# Reading a nanobody interface on a Propionibacteriaceae serine kinase

The target is a serine kinase from Propionibacteriaceae: MIPELSDHELTQALGRTPGRRERQAAGEVIWFDDDRVLLADLAVPGAGAGAVFDGLLDAAARVGHLTMVLDEPPVRAIVVDGALPGSRQAVAADGRAVLTLVLPRGFPAGAEIAAARLLADRLQ

The starting nanobody, numbered sequentially along its chain: EVQLVESGGGLVQPGRSLTLSCAASGFNILFATMGWYRQAPGKQRELVAAIDITYTYYADSVKGRFTISRDNAKNSIYLQMNSLRPEDTALYYCAAKPFLTFESYWGQGTQVTVSS

Structure prediction before any mutation:
Amino acid sequence: MIPELSDHELTQALGRTPGRRERQAAGEVIWFDDDRVLLADLAVPGAGAGAVFDGLLDAAARVGHLTMVLDEPPVRAIVVDGALPGSRQAVAADGRAVLTLVLPRGFPAGAEIAAARLLADRLQ
Amino acid sequence: EVQLVESGGGLVQPGRSLTLSCAASGFNILFATMGWYRQAPGKQRELVAAIDITYTYYADSVKGRFTISRDNAKNSIYLQMNSLRPEDTALYYCAAKPFLTFESYWGQGTQVTVSS
């Protein structure tokens, strides 16, 4: 289940004002002008947030790009590079949820860190 | 099981068009970055175009000629290739990278040959 994030919270974290929002499956697409951000809970049934986090850590060792934002169990938050250039994935997870904001290029430096913190706050 | 099935390749004359299709199963493409890669003989595989929910990417060599698109209802992506040139000749692969993974899944490839 995805959290409700206000326009004010998103503006403060991402440095840009959100516009239209659209629910799609287990996620929400949020427009920032012509850019789109995905808010989703990507939890896999039966897999704990710890297993998801450990898997991301293992994979990041191979590619060298993972930023730890919070590691205070049961809540953990990280940022990883996305597949597209400039794309970043802010992730916060606990034993039940894997909250994710997928950011394209075009957001200010540090937006991904603030996004991860915002998601982590919702799990605490 | 994740599967990617490409179709639409063939032999065409320069200046003509082809549309490649990739049907995905075993995952929801909404939560993945999907892409087309190509590999010509003796060259490294290169990213041609990619799409996810946040934006669309094109390699400089194909901008303005190729268009990637997505159909969520059919869980499929497409590559419309216009104004084909001999240097577009390659084996084209559909690829998927689900969010929060570092694994990529690949199709078997479909051959595109552009020749007089």

All structures and binding effects here are computed rather than measured, so they may be mistaken.

## CDR3 and CDR2 against the hydrophobic surface

The first trial is F102I, in the binder's CDR3, and the bottom line is far poorer predicted binding. F102 rests against target L56, A59, A60, V63 and V80, a largely helical, nonpolar patch. With isoleucine, the complex cannot be modelled reliably. A smaller, β-branched side chain probably cannot cover the patch as the ring does.

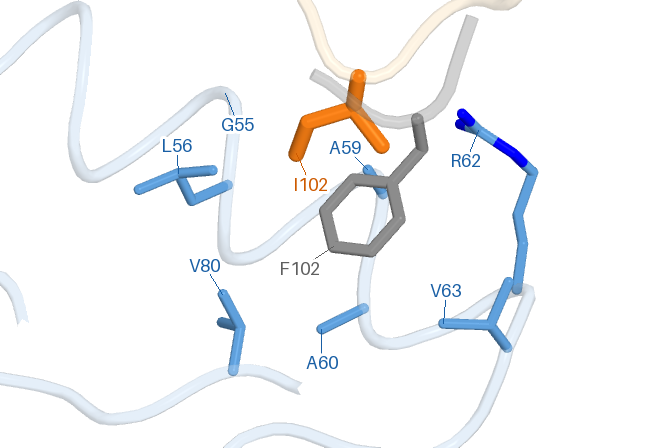
F102I laid onto the earlier pose, with the old side chain gray, the new one orange, and target residues including L56, A59, A60 and V80 blue. Throughout, dashed lines are the polar contacts of just the one model drawn; the text counts only contacts that most of the models share.

Once Y55L is introduced in CDR2, the predicted interaction weakens sharply. The tyrosine lies against target L84 and P104 and hydrogen-bonds to the backbone of P85. Leucine keeps the hydrophobicity but has less reach and no polar tip. That may matter beside these target loops, though the variant gives no dependable structure to check.

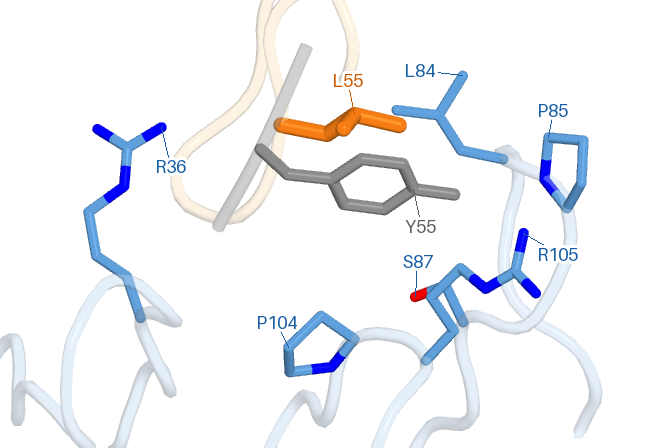
Y55L beside target L84, P85, P104 and R105.

The modelled effect of I53R, also in CDR2, is greatly reduced target engagement. I53 touches target strand residues V29 and L38, while a backbone hydrogen bond links it to R36. The variant has no clear binding mode, plausibly because arginine brings a long, charged side chain to a compact, greasy spot.

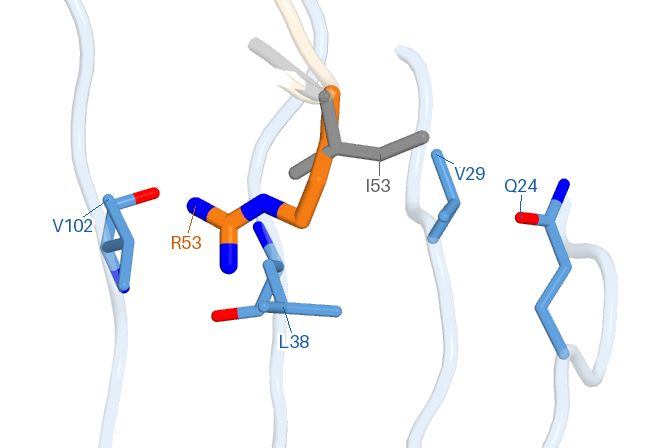
I53R laid onto the earlier pose, near target Q24, V29, L38 and V102.

With L100I and F102K in place together, predicted binding is weaker than for the incumbent, which is still the starting design. Binder L100 contacts target L42, L56 and V91 and makes a backbone hydrogen bond to Q89, whereas I100 reaches only L42 and V52. K102 keeps only A59 from the ring's patch and hydrogen-bonds to the target's D81 backbone. Lost hydrophobic contact is a likely cost, but it cannot be divided between the substitutions.

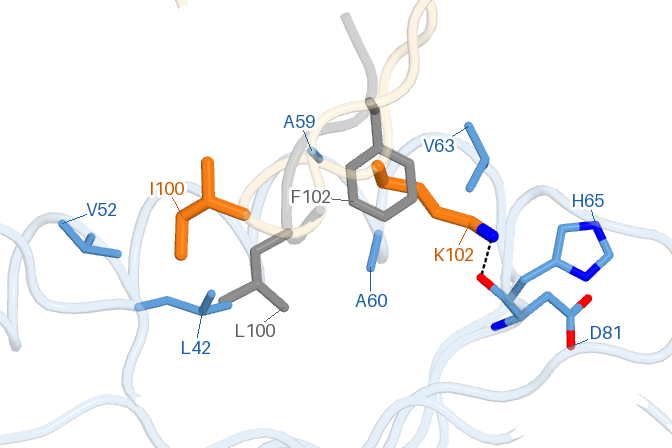
L100I and F102K among target L42, V52, A59, A60 and D81.

The next trial is Y57V in CDR2, and computed binding improves over the incumbent. Y57 only grazes target L84, and valine just brushes L84 and P85. New contacts appear elsewhere: binder D52 meets target L84, binder Y55 meets R105, and binder L100 settles against Q89. Removing a bulky, little-used ring may let its neighbours sit closer. Y57V is carried forward.

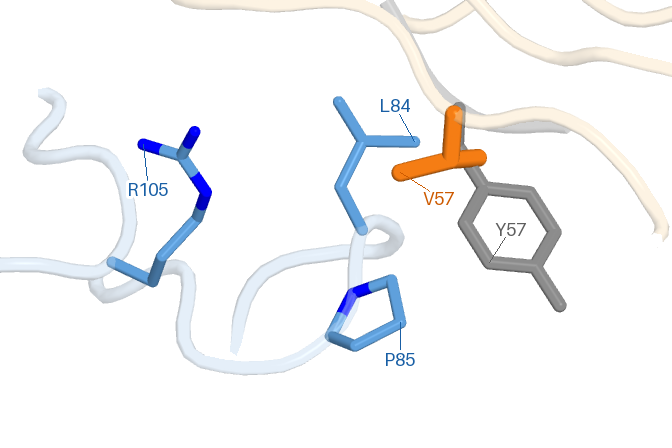
Y57V next to target L84, P85 and R105.

For L100D in CDR3, the verdict is much poorer predicted binding. Of the leucine's target partners, L42, L56, Q89 and V91, aspartate retains only L42. The backbone hydrogen bond to Q89 passes to binder F99, and binder E103 gains a salt bridge to target R62. Neither appears to repay the cost of putting a carboxylate among nonpolar side chains.

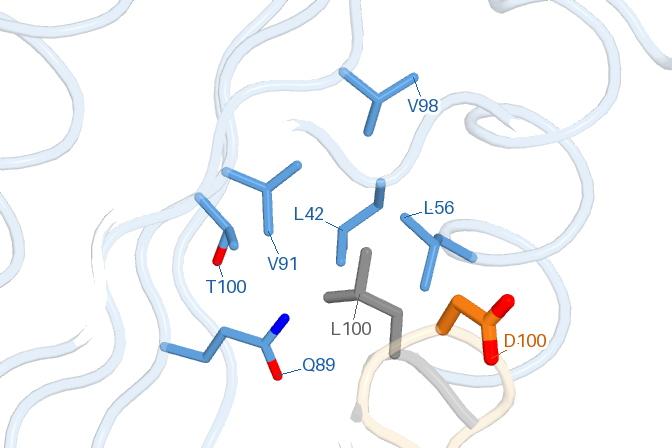
L100D with target L42, L56, Q89 and V91.

When I53W goes into CDR2, the modelled interaction becomes far weaker. No trustworthy arrangement replaces the isoleucine's fit against target V29 and L38. Since tryptophan fares badly without carrying a charge, the simplest reading of this trial and I53R is that the site has little room for a large side chain.

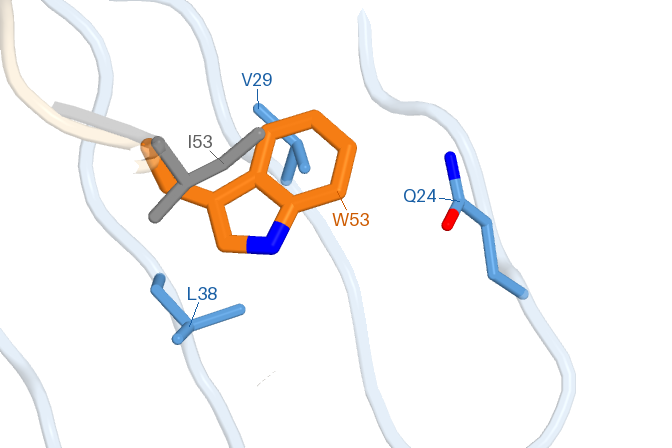
I53W facing target Q24, V29 and L38.

## CDR1 and CDR2 along the target's loops and strands

L30I, in CDR1, reduces predicted engagement by a wide margin. Both leucine and isoleucine touch target Q24, so the contacts do not explain the drop. Branching closer to the backbone might disturb the loop, but that is conjecture.

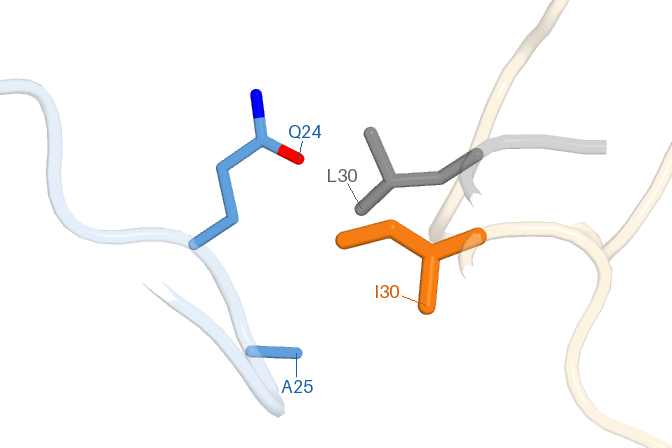
L30I alongside target Q24 and A25.

With T54V in CDR2, binding is expected to be far weaker than the incumbent's. T54 nestles against target R36, V102 and P104, while the valine variant cannot be placed with confidence. The side chains are nearly the same shape, which points to a role for the hydroxyl, perhaps in solvation or in shaping CDR2.

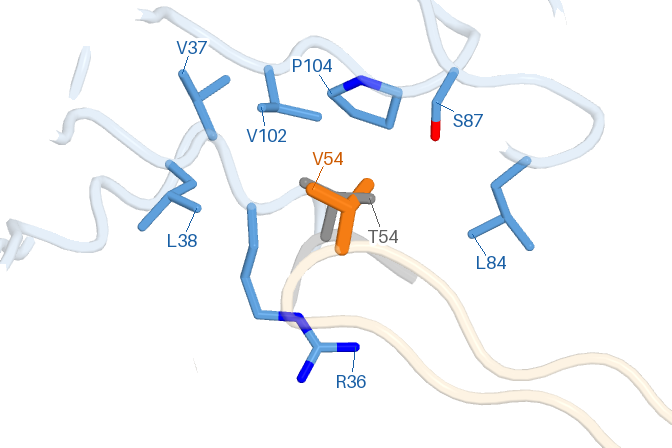
T54V amid target R36, V37, V102 and P104.

Under F31I in CDR1, computed binding deteriorates severely. The phenylalanine spans target A26, L38, A40 and L42, and the isoleucine variant finds no convincing fit. As at binder position 102, a broad ring seems to supply something that hydrophobicity alone does not.

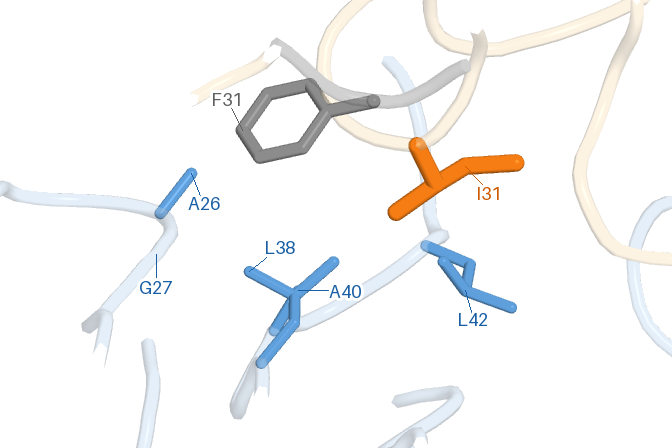
F31I near target A26, L38, A40 and L42.

The next trial pairs F31Y with Y55E, and the upshot is improved predicted binding. Y31 keeps target A26 and L42, gives up L38 and A40, and hydrogen-bonds to the backbone of A25. E55 holds on to target L84 but loses P104, R105 and the bond to P85, so that bond appears dispensable here.

Glutamate may suit the neighbourhood of target R36 and R105 better than leucine does, although no salt bridge appears. This trial cannot assign the gain to either substitution, and both join the incumbent.

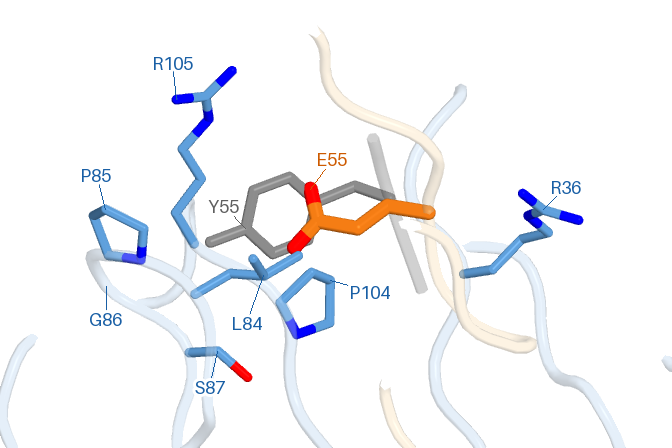
Y55E with target R36, L84, P85, P104 and R105.

Once A50V is added in CDR2, the predicted interaction weakens greatly. Either side chain touches target L84, but with valine, binder T33 loses its own contact with that residue. The hydrogen bonds from binder Y31 to target A25 and from binder F99 to target Q89 also disappear. The extra bulk probably crowds L84 and shifts the binder.

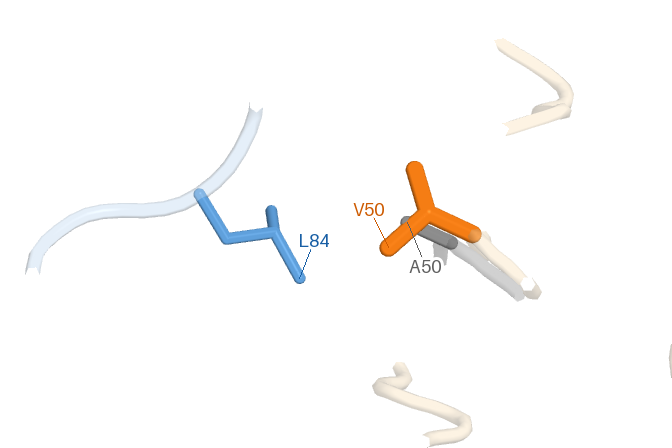
A50V against target L84.

## The CDR3 rim and the contacts around target L42

The effect of E103I in CDR3 is improved modelled engagement relative to the incumbent. E103 forms a salt bridge with target R62, whereas isoleucine has no persistent target partner, so the contacts do not account for the gain. An exposed salt bridge can be worth little after desolvation, and isoleucine might favor a useful loop shape. E103I is kept.

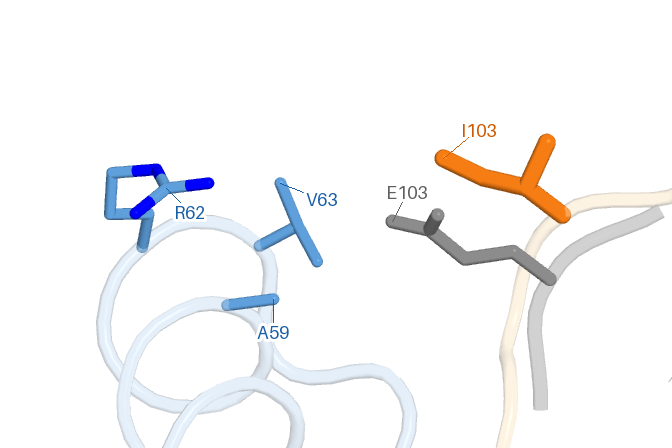
E103I near target A59, R62 and V63.

With Y31F and T33V both in CDR1, predicted binding is much weaker than for the incumbent. There, Y31 contacts target A26 and L42, and T33 contacts A83 and L84. Each substitution removes a hydroxyl, but the variant yields no reliable complex, and the pair cannot show what either loss costs alone.

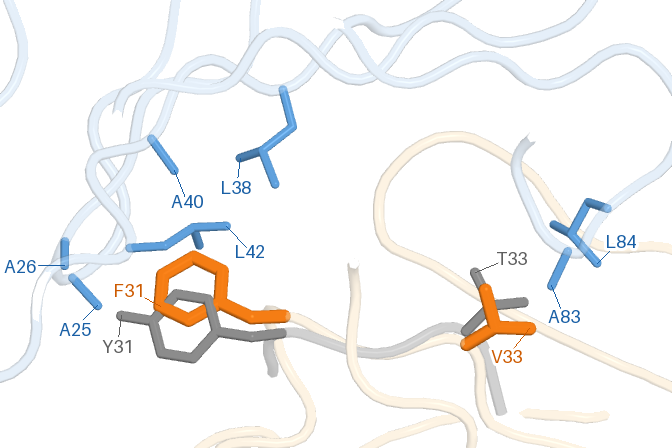
Y31F and T33V with target A26, L42, A83 and L84.

Taking Y31F alone, computed binding again falls far below the incumbent's. The ring trades target A26 for L38 while keeping L42, and binder F99 loses its contact with L42. This isolates the tyrosine hydroxyl as important in this background and leaves the effect of T33V unresolved. The hydrogen bond to target A25 is no longer evident in the incumbent, so the hydroxyl may act by positioning the ring.

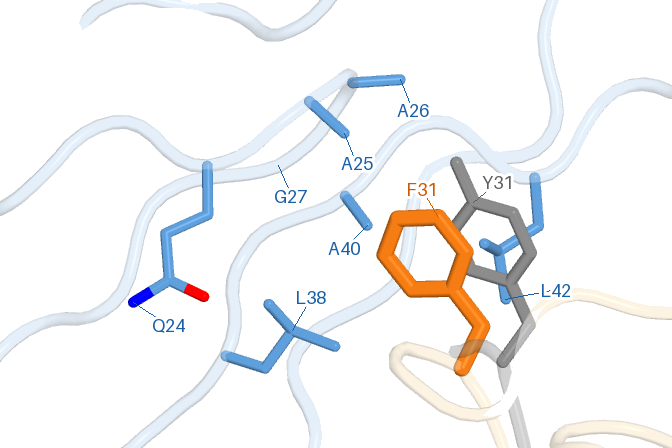
Y31F beside target A25, A26, L38 and L42.

The bottom line on L100Y in CDR3 is poorer predicted binding. Tyrosine keeps target L42 but loses V91 and the backbone hydrogen bond to Q89. Binder Y31 also parts from target L42, and binder A50 from L84. Together with the aspartate result, this suggests a site that needs both the shape and the nonpolar character of leucine.

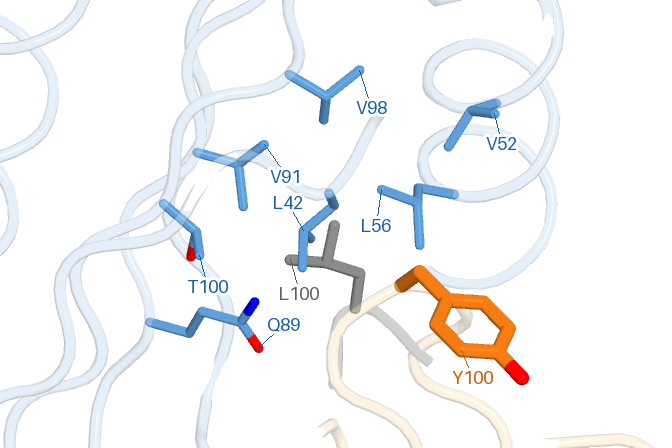
L100Y among target L42, L56, Q89 and V91.

## The interface as a whole

The best design overall carries F31Y, Y55E, Y57V and E103I. It is predicted to bind far better than the starting nanobody, and its interface is modelled with confidence.

Its sequence is: EVQLVESGGGLVQPGRSLTLSCAASGFNILYATMGWYRQAPGKQRELVAAIDITETVYADSVKGRFTISRDNAKNSIYLQMNSLRPEDTALYYCAAKPFLTFISYWGQGTQVTVSS

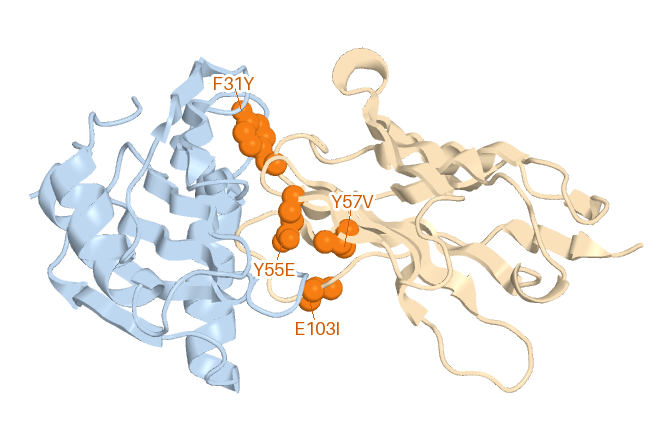
The whole final complex, with the target pale blue, the binder pale orange, and side chains that differ from the start as orange spheres.

The predictions favor a hydrophobic CDR3: phenylalanine at 102 over the target's L56, A59 and A60, and leucine at 100 against L42 and V91, with its backbone bond to Q89. Binder F99 and K97 add contacts, though neither is varied here.

In CDR1 they favor tyrosine at 31 and leucine at 30. In CDR2 they favor compact residues: isoleucine at 53 against target V29 and L38, threonine at 54 beside R36, and alanine at 50 and valine at 57 around L84. Glutamate at binder position 55 is supported only in company with Y31, while position 103 does better with isoleucine than with its salt bridge.

The changes to avoid, on these predictions, are charge on the nonpolar patches, added bulk at 50, 53 or 100, and aliphatic replacements for the rings at 31, 55 and 102. Even conservative swaps deserve caution, since moving a branch at 30 or removing a hydroxyl at 31 or 54 carries a large predicted cost.